# Redesigning a nanobody against a Raineyella protein

The target was a protein-tyrosine-phosphatase-like N-terminal domain-containing protein from Raineyella, possibly just one domain of it.

Target sequence: MDAERDRLISQIVRELTPGYRGVFDPDQIATVVNDAWDLLEHHSTINSYLPNLVTRRAREQLAALTAV

Starting nanobody: EVQLVESGGGLVQPGGSLRLSCAASGVTSDYTVMGWFRQAPGKGREFVATHSSIGGKERTNYADSVKGRFTISRDNAGNSVYLQMNSLRAEDTAVYYCLFQKIILDPSGRPYAYWGQGTQVTVSS

Modelled complex:
């Protein structure tokens, strides 16, 4: 589980990074992705694939941090 | 209603230190992100540091430009966040904004970010 989670998180970070080049570095994106994973993992209404939910949630959190 | 009040800004020489404080009201201590962004004259708003808490799991992150010099911390109640700024440089001159983001447990919910009015930090010889 932990090794699989780490692999999936790395993949999600890699997918998100191009859209935030110059705004957030990969470490910052990874923090948001890990927070989203912790949030969604413990609220097991899992009718959807968890990495997809995490990606969507992380994207929304990153967008809120760039809004003025 | 969430309210954020920054303090601790001022004028300091290069190599000096300042400690910023952000007092928050209307916030919760868990399922939150608090942190700091800054905006220098003629530039866009830049990420500085965040502290998150999700179910008691805490994470911090820093912009590369401040790693090793700045430290974010949060008091035990979670209502205040601090930014210890050491080894200050002219490039750190900016208005520093405190932020608060509530993390909504509903996966379909959208996170909200609240911003303070800012505190000026000026690093000049």
């Amino acid at each position: 589980m932990d090794a699989e989670r780490d692999r999936l998180i790395s993949q999600i970070v890699r997918e998100l990074t191009p859209g935030y080049r110059g705004v957030f570095d990969p470490d910052q994106i990874a923090t948001v992705v890990n927070d989203a994973w912790d949030l969604l993992e413990h609220h097991s209404t899992i009718n959807s694939y968890l990495p997809n939910l995490v990606t969507r949630r992380a994207r929304e959190q990153l967008a809120a941090l760039t809004a003025v | 209603e969430v309210q954020l009040v920054e303090s601790g800004g001022g004028l300091v020489q290069p190599g000096g230190s300042l400690r910023l404080s952000c007092a928050a009201s209307g916030v919760t201590s868990d399922y939150t992100v608090m942190g700091w962004f800054r905006q220098a004259p003629g530039k866009g708003r830049e990420f500085v540091a965040t502290h998150s808490s999700i179910g008691g799991k805490e994470r911090t992150n820093y912009a590369d430009s401040v790693k090793g010099r700045f430290t974010i911390s949060r008091d035990n109640a979670g209502n205040s966040v601090y930014l210890q700024m050491n080894s200050l440089r002219a490039e750190d001159t900016a208005v520093y904004y405190c932020l608060f983001q509530k993390i909504i447990l509903d996966p379909s919910g959208r996170p909200y970010a609240y911003w303070g009015q800012g505190t000026q930090v000026t690093v000049s010889s």

All structures and binding outcomes here were computed, not measured. Numbering runs sequentially along each chain, without an antibody scheme.

The starting nanobody sat against a largely helical surface. In CDR2, Ser52 hydrogen-bonded to target Asp35, Lys57 formed a salt bridge with target Asp38, and Arg59 paired with both aspartates. Binder Tyr31, Ile54, Ile103 and Leu105 gathered around target Leu39, while the framework reached target Gln28, Thr31, Leu65 and Val68. Each design below was made from, and compared with, the best so far, called the parent.

1. Asp106Gln scored level with the parent and was not kept. This CDR3 aspartate had no steady target contact, and glutamine only grazed target Arg57, so removing the charge apparently mattered little.

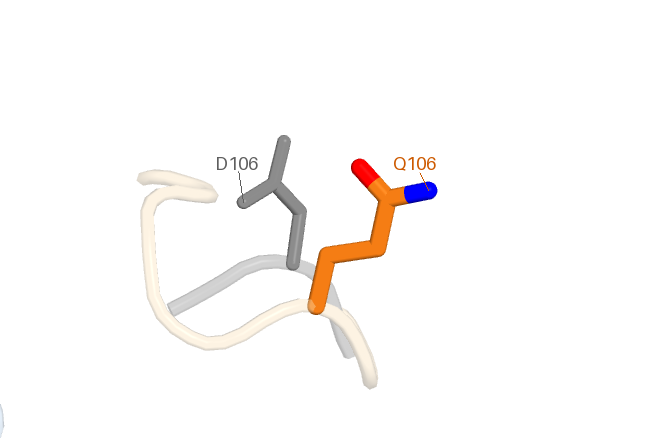
Asp106Gln, with the old side chain in gray and the new in orange; target residues, blue in other close-ups, are too distant to be drawn. Each close-up shows one of several predicted models, with close polar atoms joined by dashes; the text counts only contacts that most of the models share.

2. Arg59Tyr with Arg110Tyr was predicted to bind more weakly and was dropped. No reliable pose emerged. Arg110 had lacked a steady contact, whereas Arg59 had lain against target Thr31 and Asn34 and paired with Asp35 and Asp38. Losing its charge was the likelier cause.

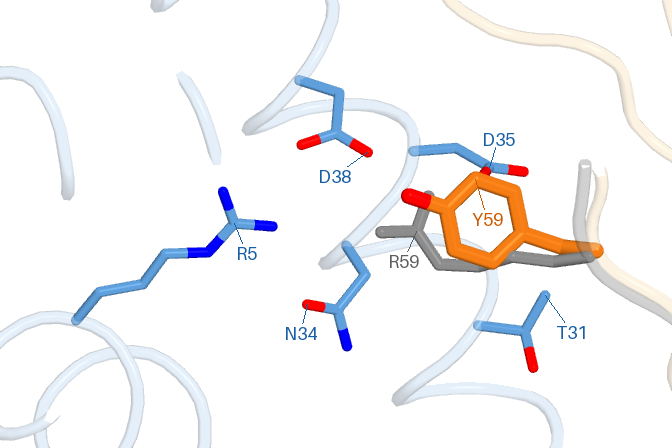
Arg59Tyr, overlaid on the parent's pose, with target Arg5, Thr31, Asn34, Asp35 and Asp38.

3. Ile54Leu and Arg59Ser together scored below the parent, which stayed. The placement was again uncertain. Serine lacks the reach and charge for arginine's salt bridges, and leucine may have fitted differently against target Asp35, Asp38 and Leu39.

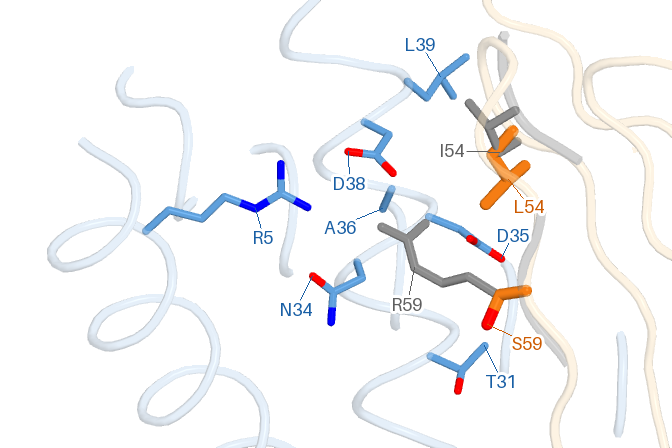
Arg59Ser and Ile54Leu, overlaid on the parent's pose, near target Asp35, Asp38 and Leu39.

4. The CDR3 pair Ile103Val and Leu105Phe was expected to hurt and was discarded. Both original residues had touched target Leu39, with Leu105 also reaching His43. Shrinking one and enlarging the other may have spoiled that fit, but there was no dependable pose to check.

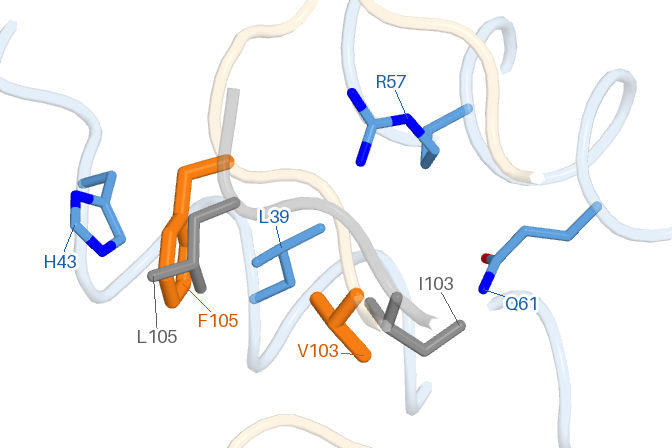
Leu105Phe and Ile103Val with target Leu39, His43, Arg57 and Gln61.

5. Ile104Pro was predicted to bind more tightly and became the parent. Both residues made a backbone hydrogen bond to target Arg57, so proline's ring may have helped by stiffening CDR3 in a useful shape. Elsewhere, binder Phe37 traded target Leu65 for Phe24, binder Asn61 and Asp64 gained contacts with target Asp27 and Asp25, and binder Leu105 left target His43.

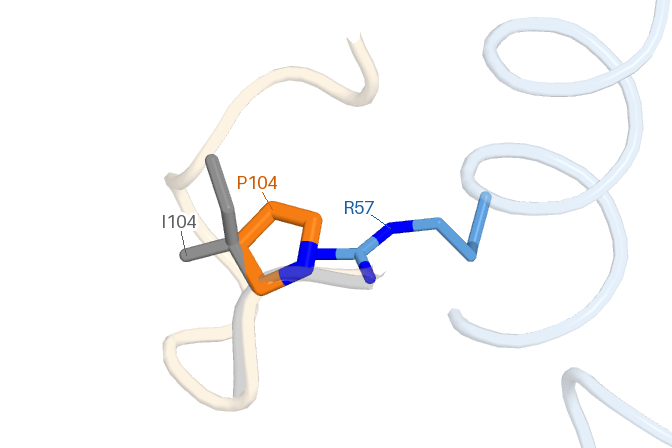
Ile104Pro beside target Arg57.

6. Combining Arg59Lys, Pro107Ser and Gly109Ser scored far below the parent, with no trustworthy pose, and was rejected. Binder Pro107 had rested on target Leu40, and both it and Gly109 had made backbone hydrogen bonds to target Arg57. The serines may have reshaped this turn, while lysine, though positive, may not have spanned the target's aspartates as arginine did.

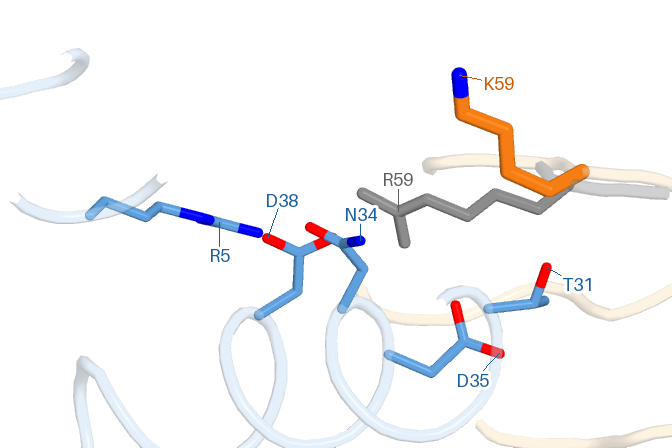
Arg59Lys, overlaid on the parent's pose, with target Arg5, Thr31, Asn34, Asp35 and Asp38.

7. Gly55Arg plus Ile103Leu was expected to help, and both were carried forward. Where glycine had no steady contact, arginine hydrogen-bonded to the backbone of target Asp38 and Leu39 and lay against His42. Leu103 kept the contact that isoleucine by then made with target Gln61. Arginine's new reach was the more obvious explanation, though neither substitution was tested alone.

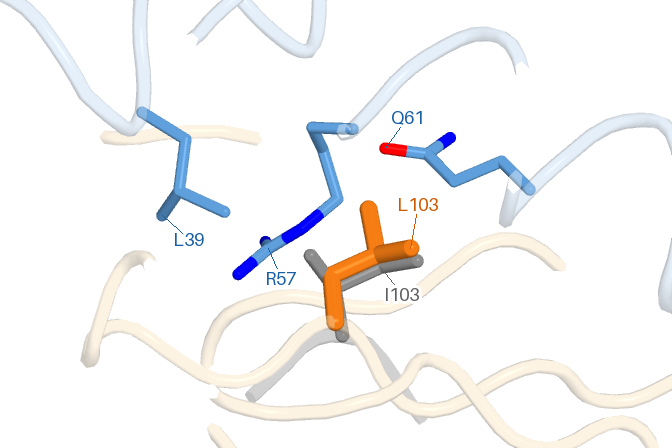
Ile103Leu with target Leu39, Arg57 and Gln61.

8. With Ser52Asn, Ile54Leu and Arg59Phe, predicted binding was much weaker, and the parent stood. The design found no convincing pose. All the replaced CDR2 residues had contacted target Asp35, through a hydrogen bond, packing and a salt bridge respectively, so that patch probably lost too much at once.

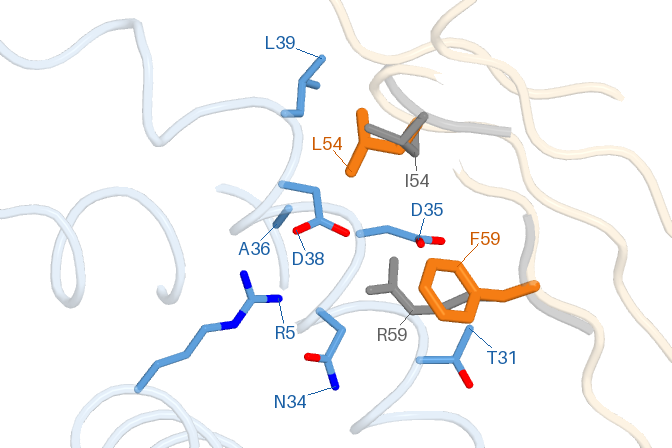
Arg59Phe and Ile54Leu, overlaid on the parent's pose, near target Asp35, Asp38 and Leu39.

9. Tyr31Asn with Gln101Leu scored above the parent and replaced it. In CDR1, asparagine touched target Leu39 as tyrosine had. In CDR3, Gln101 had hydrogen-bonded to the backbone of target Gln61 and touched Leu65, whereas leucine simply packed against Gln61. Binder Arg55 also settled onto target Leu39. These contacts did not clearly explain the gain.

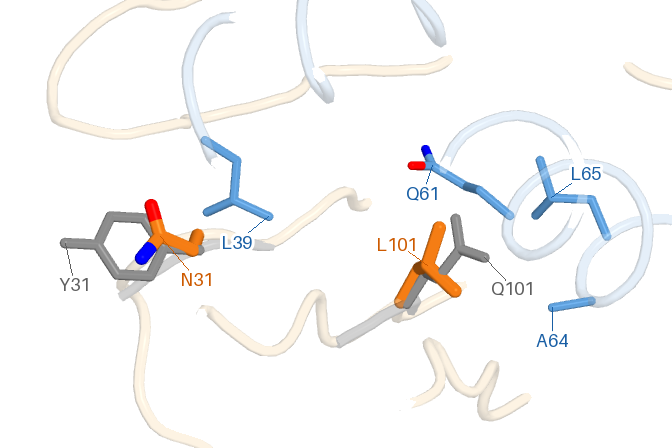
Gln101Leu and Tyr31Asn with target Leu39, Gln61, Ala64 and Leu65.

10. Ile54Val and Arg110Leu left predicted binding about unchanged and were not adopted. The smaller valine preserved isoleucine's contacts with target Asp35, Asp38 and Leu39. Leu110 newly touched target Glu60, and binder Lys57 packed against target Asp38, without evident benefit.

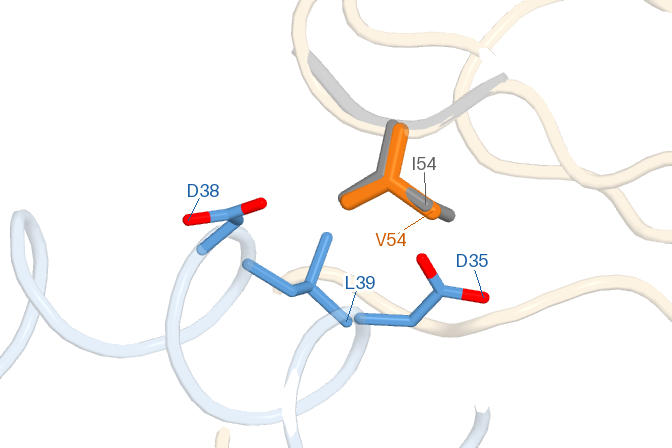
Ile54Val with target Asp35, Asp38 and Leu39.

11. Ile54Val, Lys57Arg and Tyr112Lys were together predicted to bind more tightly, giving a new parent. Valine again held the same contacts, and neither residue at 112 steadily touched the target. Binder Arg57 kept the salt bridge to target Asp38, despite sitting near the target's positive Arg5. Its broader charged group may have suited the aspartate, but its contribution was not isolated. Binder Leu101 also gained target Leu65, while binder Lys67 lost its salt bridge to target Asp27.

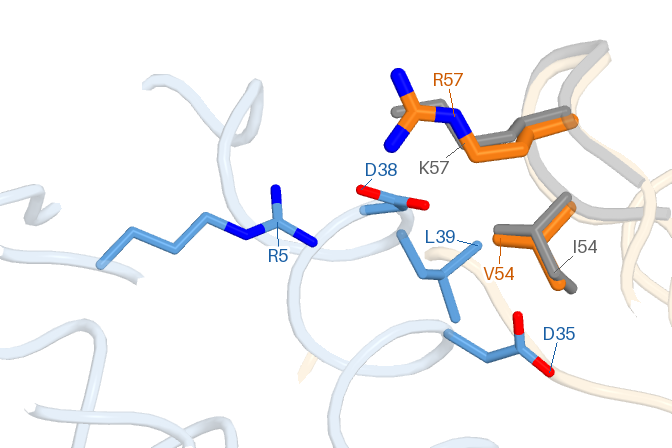
Ile54Val and Lys57Arg with target Arg5, Asp35, Asp38 and Leu39.

12. Leu99Ile with Leu105Asn scored about the same as the parent and was set aside. Position 99 stayed against target Leu65. Position 105 exchanged packing on target Leu39 for a backbone hydrogen bond with His43, possibly an even trade.

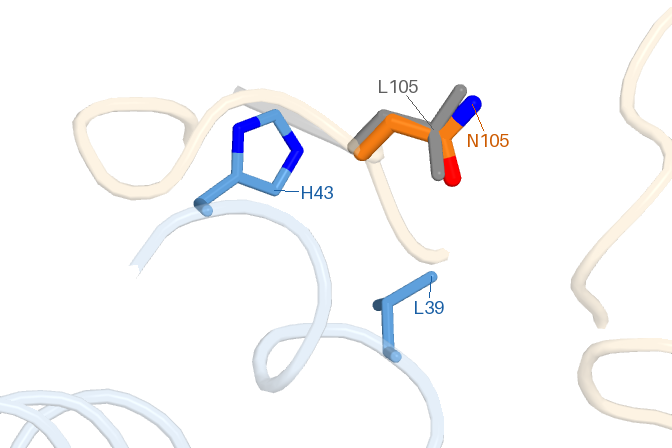
Leu105Asn with target Leu39 and His43.

13. Ser53Arg and Arg110Leu were expected to make little difference, and the parent remained. Neither residue at 53 engaged the target steadily. Leucine packed against target Glu60, which Arg110 had only brushed, but again that contact brought no apparent gain.

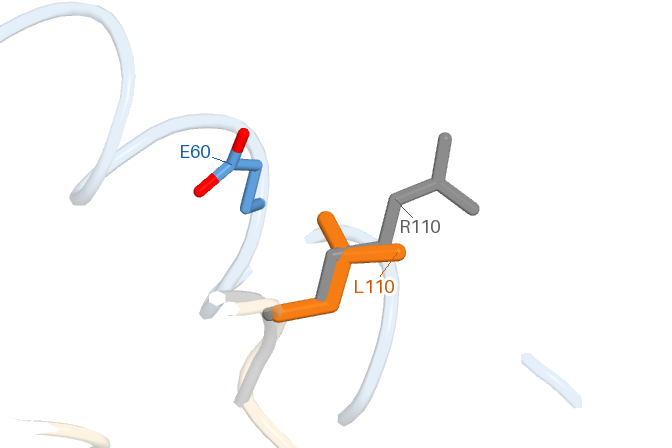
Arg110Leu beside target Glu60.

14. Arg55Gln with Ala113Trp was expected to hurt badly and was not retained. Glutamine touched target Asp38 but lost arginine's hydrogen bonds to the backbone there and at Leu39. In CDR3, tryptophan extended alanine's contact with target Ala64 to Ala67. Either the missing bonds or the added bulk could have been responsible.

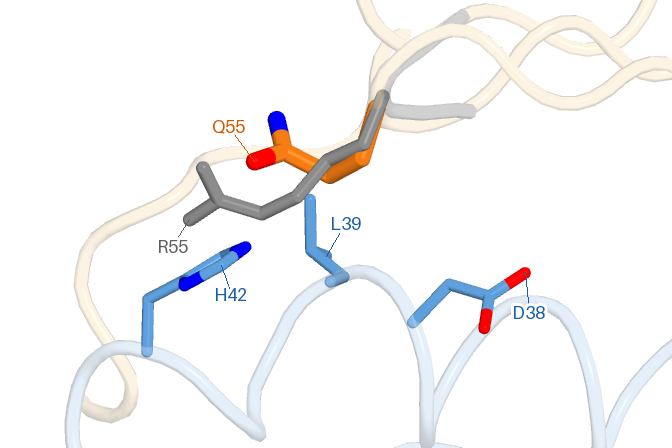
Arg55Gln with target Asp38, Leu39 and His42.

15. A design carrying Arg55Thr and Arg59Leu was predicted to bind more weakly and was abandoned. Threonine touched only target His42, and leucine only Thr31. Gone were the hydrogen bonds to the target backbone and the salt bridges from position 59 to target Asp35 and Asp38, suggesting that packing alone was a poor replacement.

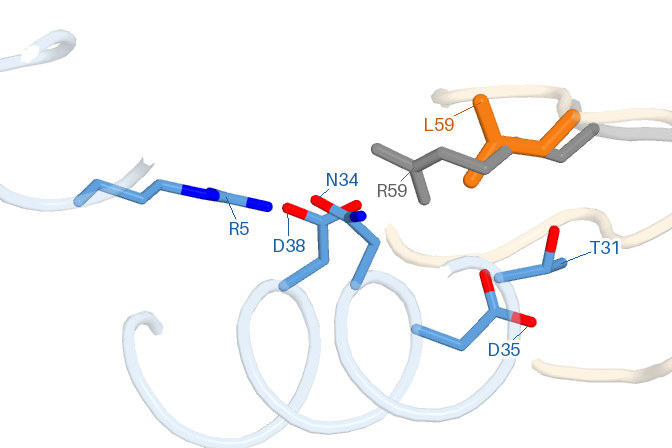
Arg59Leu with target Arg5, Thr31, Asn34, Asp35 and Asp38.

16. Asn31Arg, Arg57Gln and Pro107Ala scored far below the parent and went no further. Position 31 still touched target Leu39, but neutral Gln57 lost the salt bridge to target Asp38. Alanine barely reached target Leu40, His43 and Leu53, where proline had nestled. Both losses plausibly contributed.

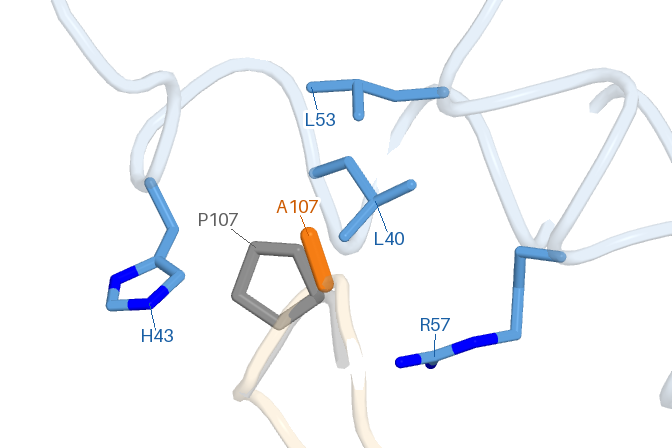
Pro107Ala with target Leu40, His43, Leu53 and Arg57.

17. For Arg55Val with Pro104Phe, predicted binding was far weaker, so the parent was kept. Valine packed against target Asp38, Leu39 and His42, but its side chain could not donate hydrogen bonds. Phenylalanine retained the backbone bond to target Arg57 while losing proline's packing there, and presumably its rigidity.

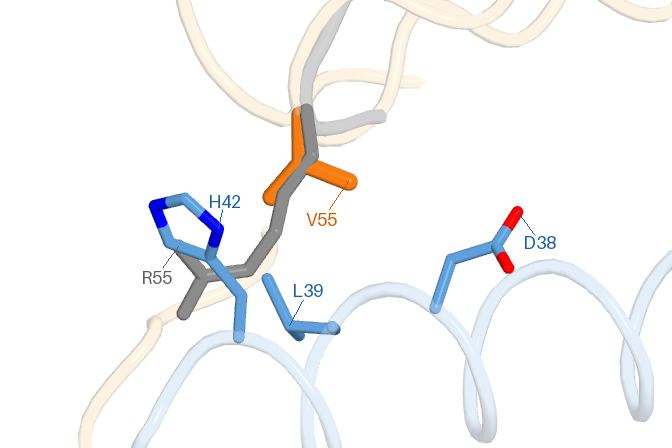
Arg55Val with target Asp38, Leu39 and His42.

18. Leu101Ile and Ala113Tyr were expected to hurt considerably and were left out. Isoleucine, which branches closer to the backbone, lost leucine's contacts with target Gln61 and Leu65. Tyrosine stayed on target Ala64 and hydrogen-bonded to the backbone of Glu60, but binder Pro111 lost target Gln61. The large ring may have nudged CDR3 off this helix.

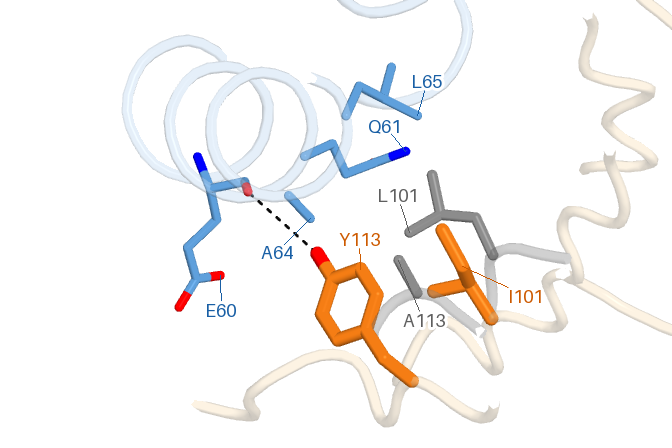
Ala113Tyr and Leu101Ile with target Glu60, Gln61, Ala64 and Leu65.

Design 11 was the best overall, scoring far above the start with a confidently predicted interface. It carried Tyr31Asn, Ile54Val, Gly55Arg, Lys57Arg, Gln101Leu, Ile103Leu, Ile104Pro and Tyr112Lys.

Final nanobody: EVQLVESGGGLVQPGGSLRLSCAASGVTSDNTVMGWFRQAPGKGREFVATHSSVRGRERTNYADSVKGRFTISRDNAGNSVYLQMNSLRAEDTAVYYCLFLKLPLDPSGRPKAYWGQGTQVTVSS

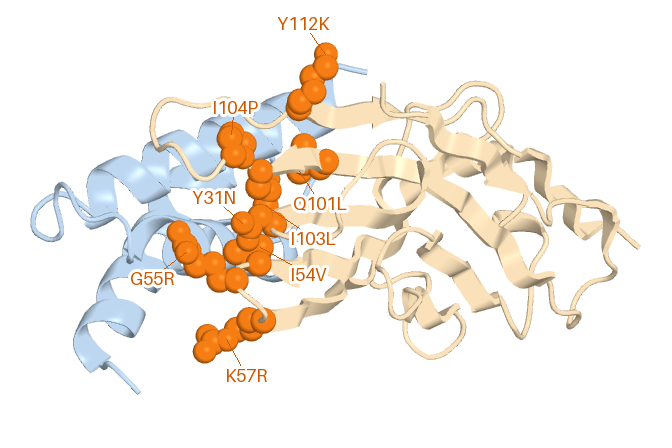
The final complex, with the target in pale blue, the binder in pale orange and side chains that differ from the start as orange spheres.

Against this target, the predictions favored a positively charged CDR2 facing target Asp35 and Asp38. That meant arginines at binder positions 57 and 59 for salt bridges, another at 55 to hydrogen-bond to the target backbone, Ser52 for its bond to target Asp35, and valine or isoleucine at 54.

In CDR3, they favored prolines at 104, against target Arg57, and at 107, against target Leu40, His43 and Leu53. Leucines at 101 and 103 covered target Gln61, with Leu101 also reaching target Leu65, and a small alanine at 113 met target Ala64. Positions 53, 106 and 110 appeared more tolerant.

The predictions argued against replacing Arg55, Arg59, Pro104 or Pro107, and against large aromatics at 113. Every such design scored below its parent, although each carried other substitutions too, so the individual blame remains an inference.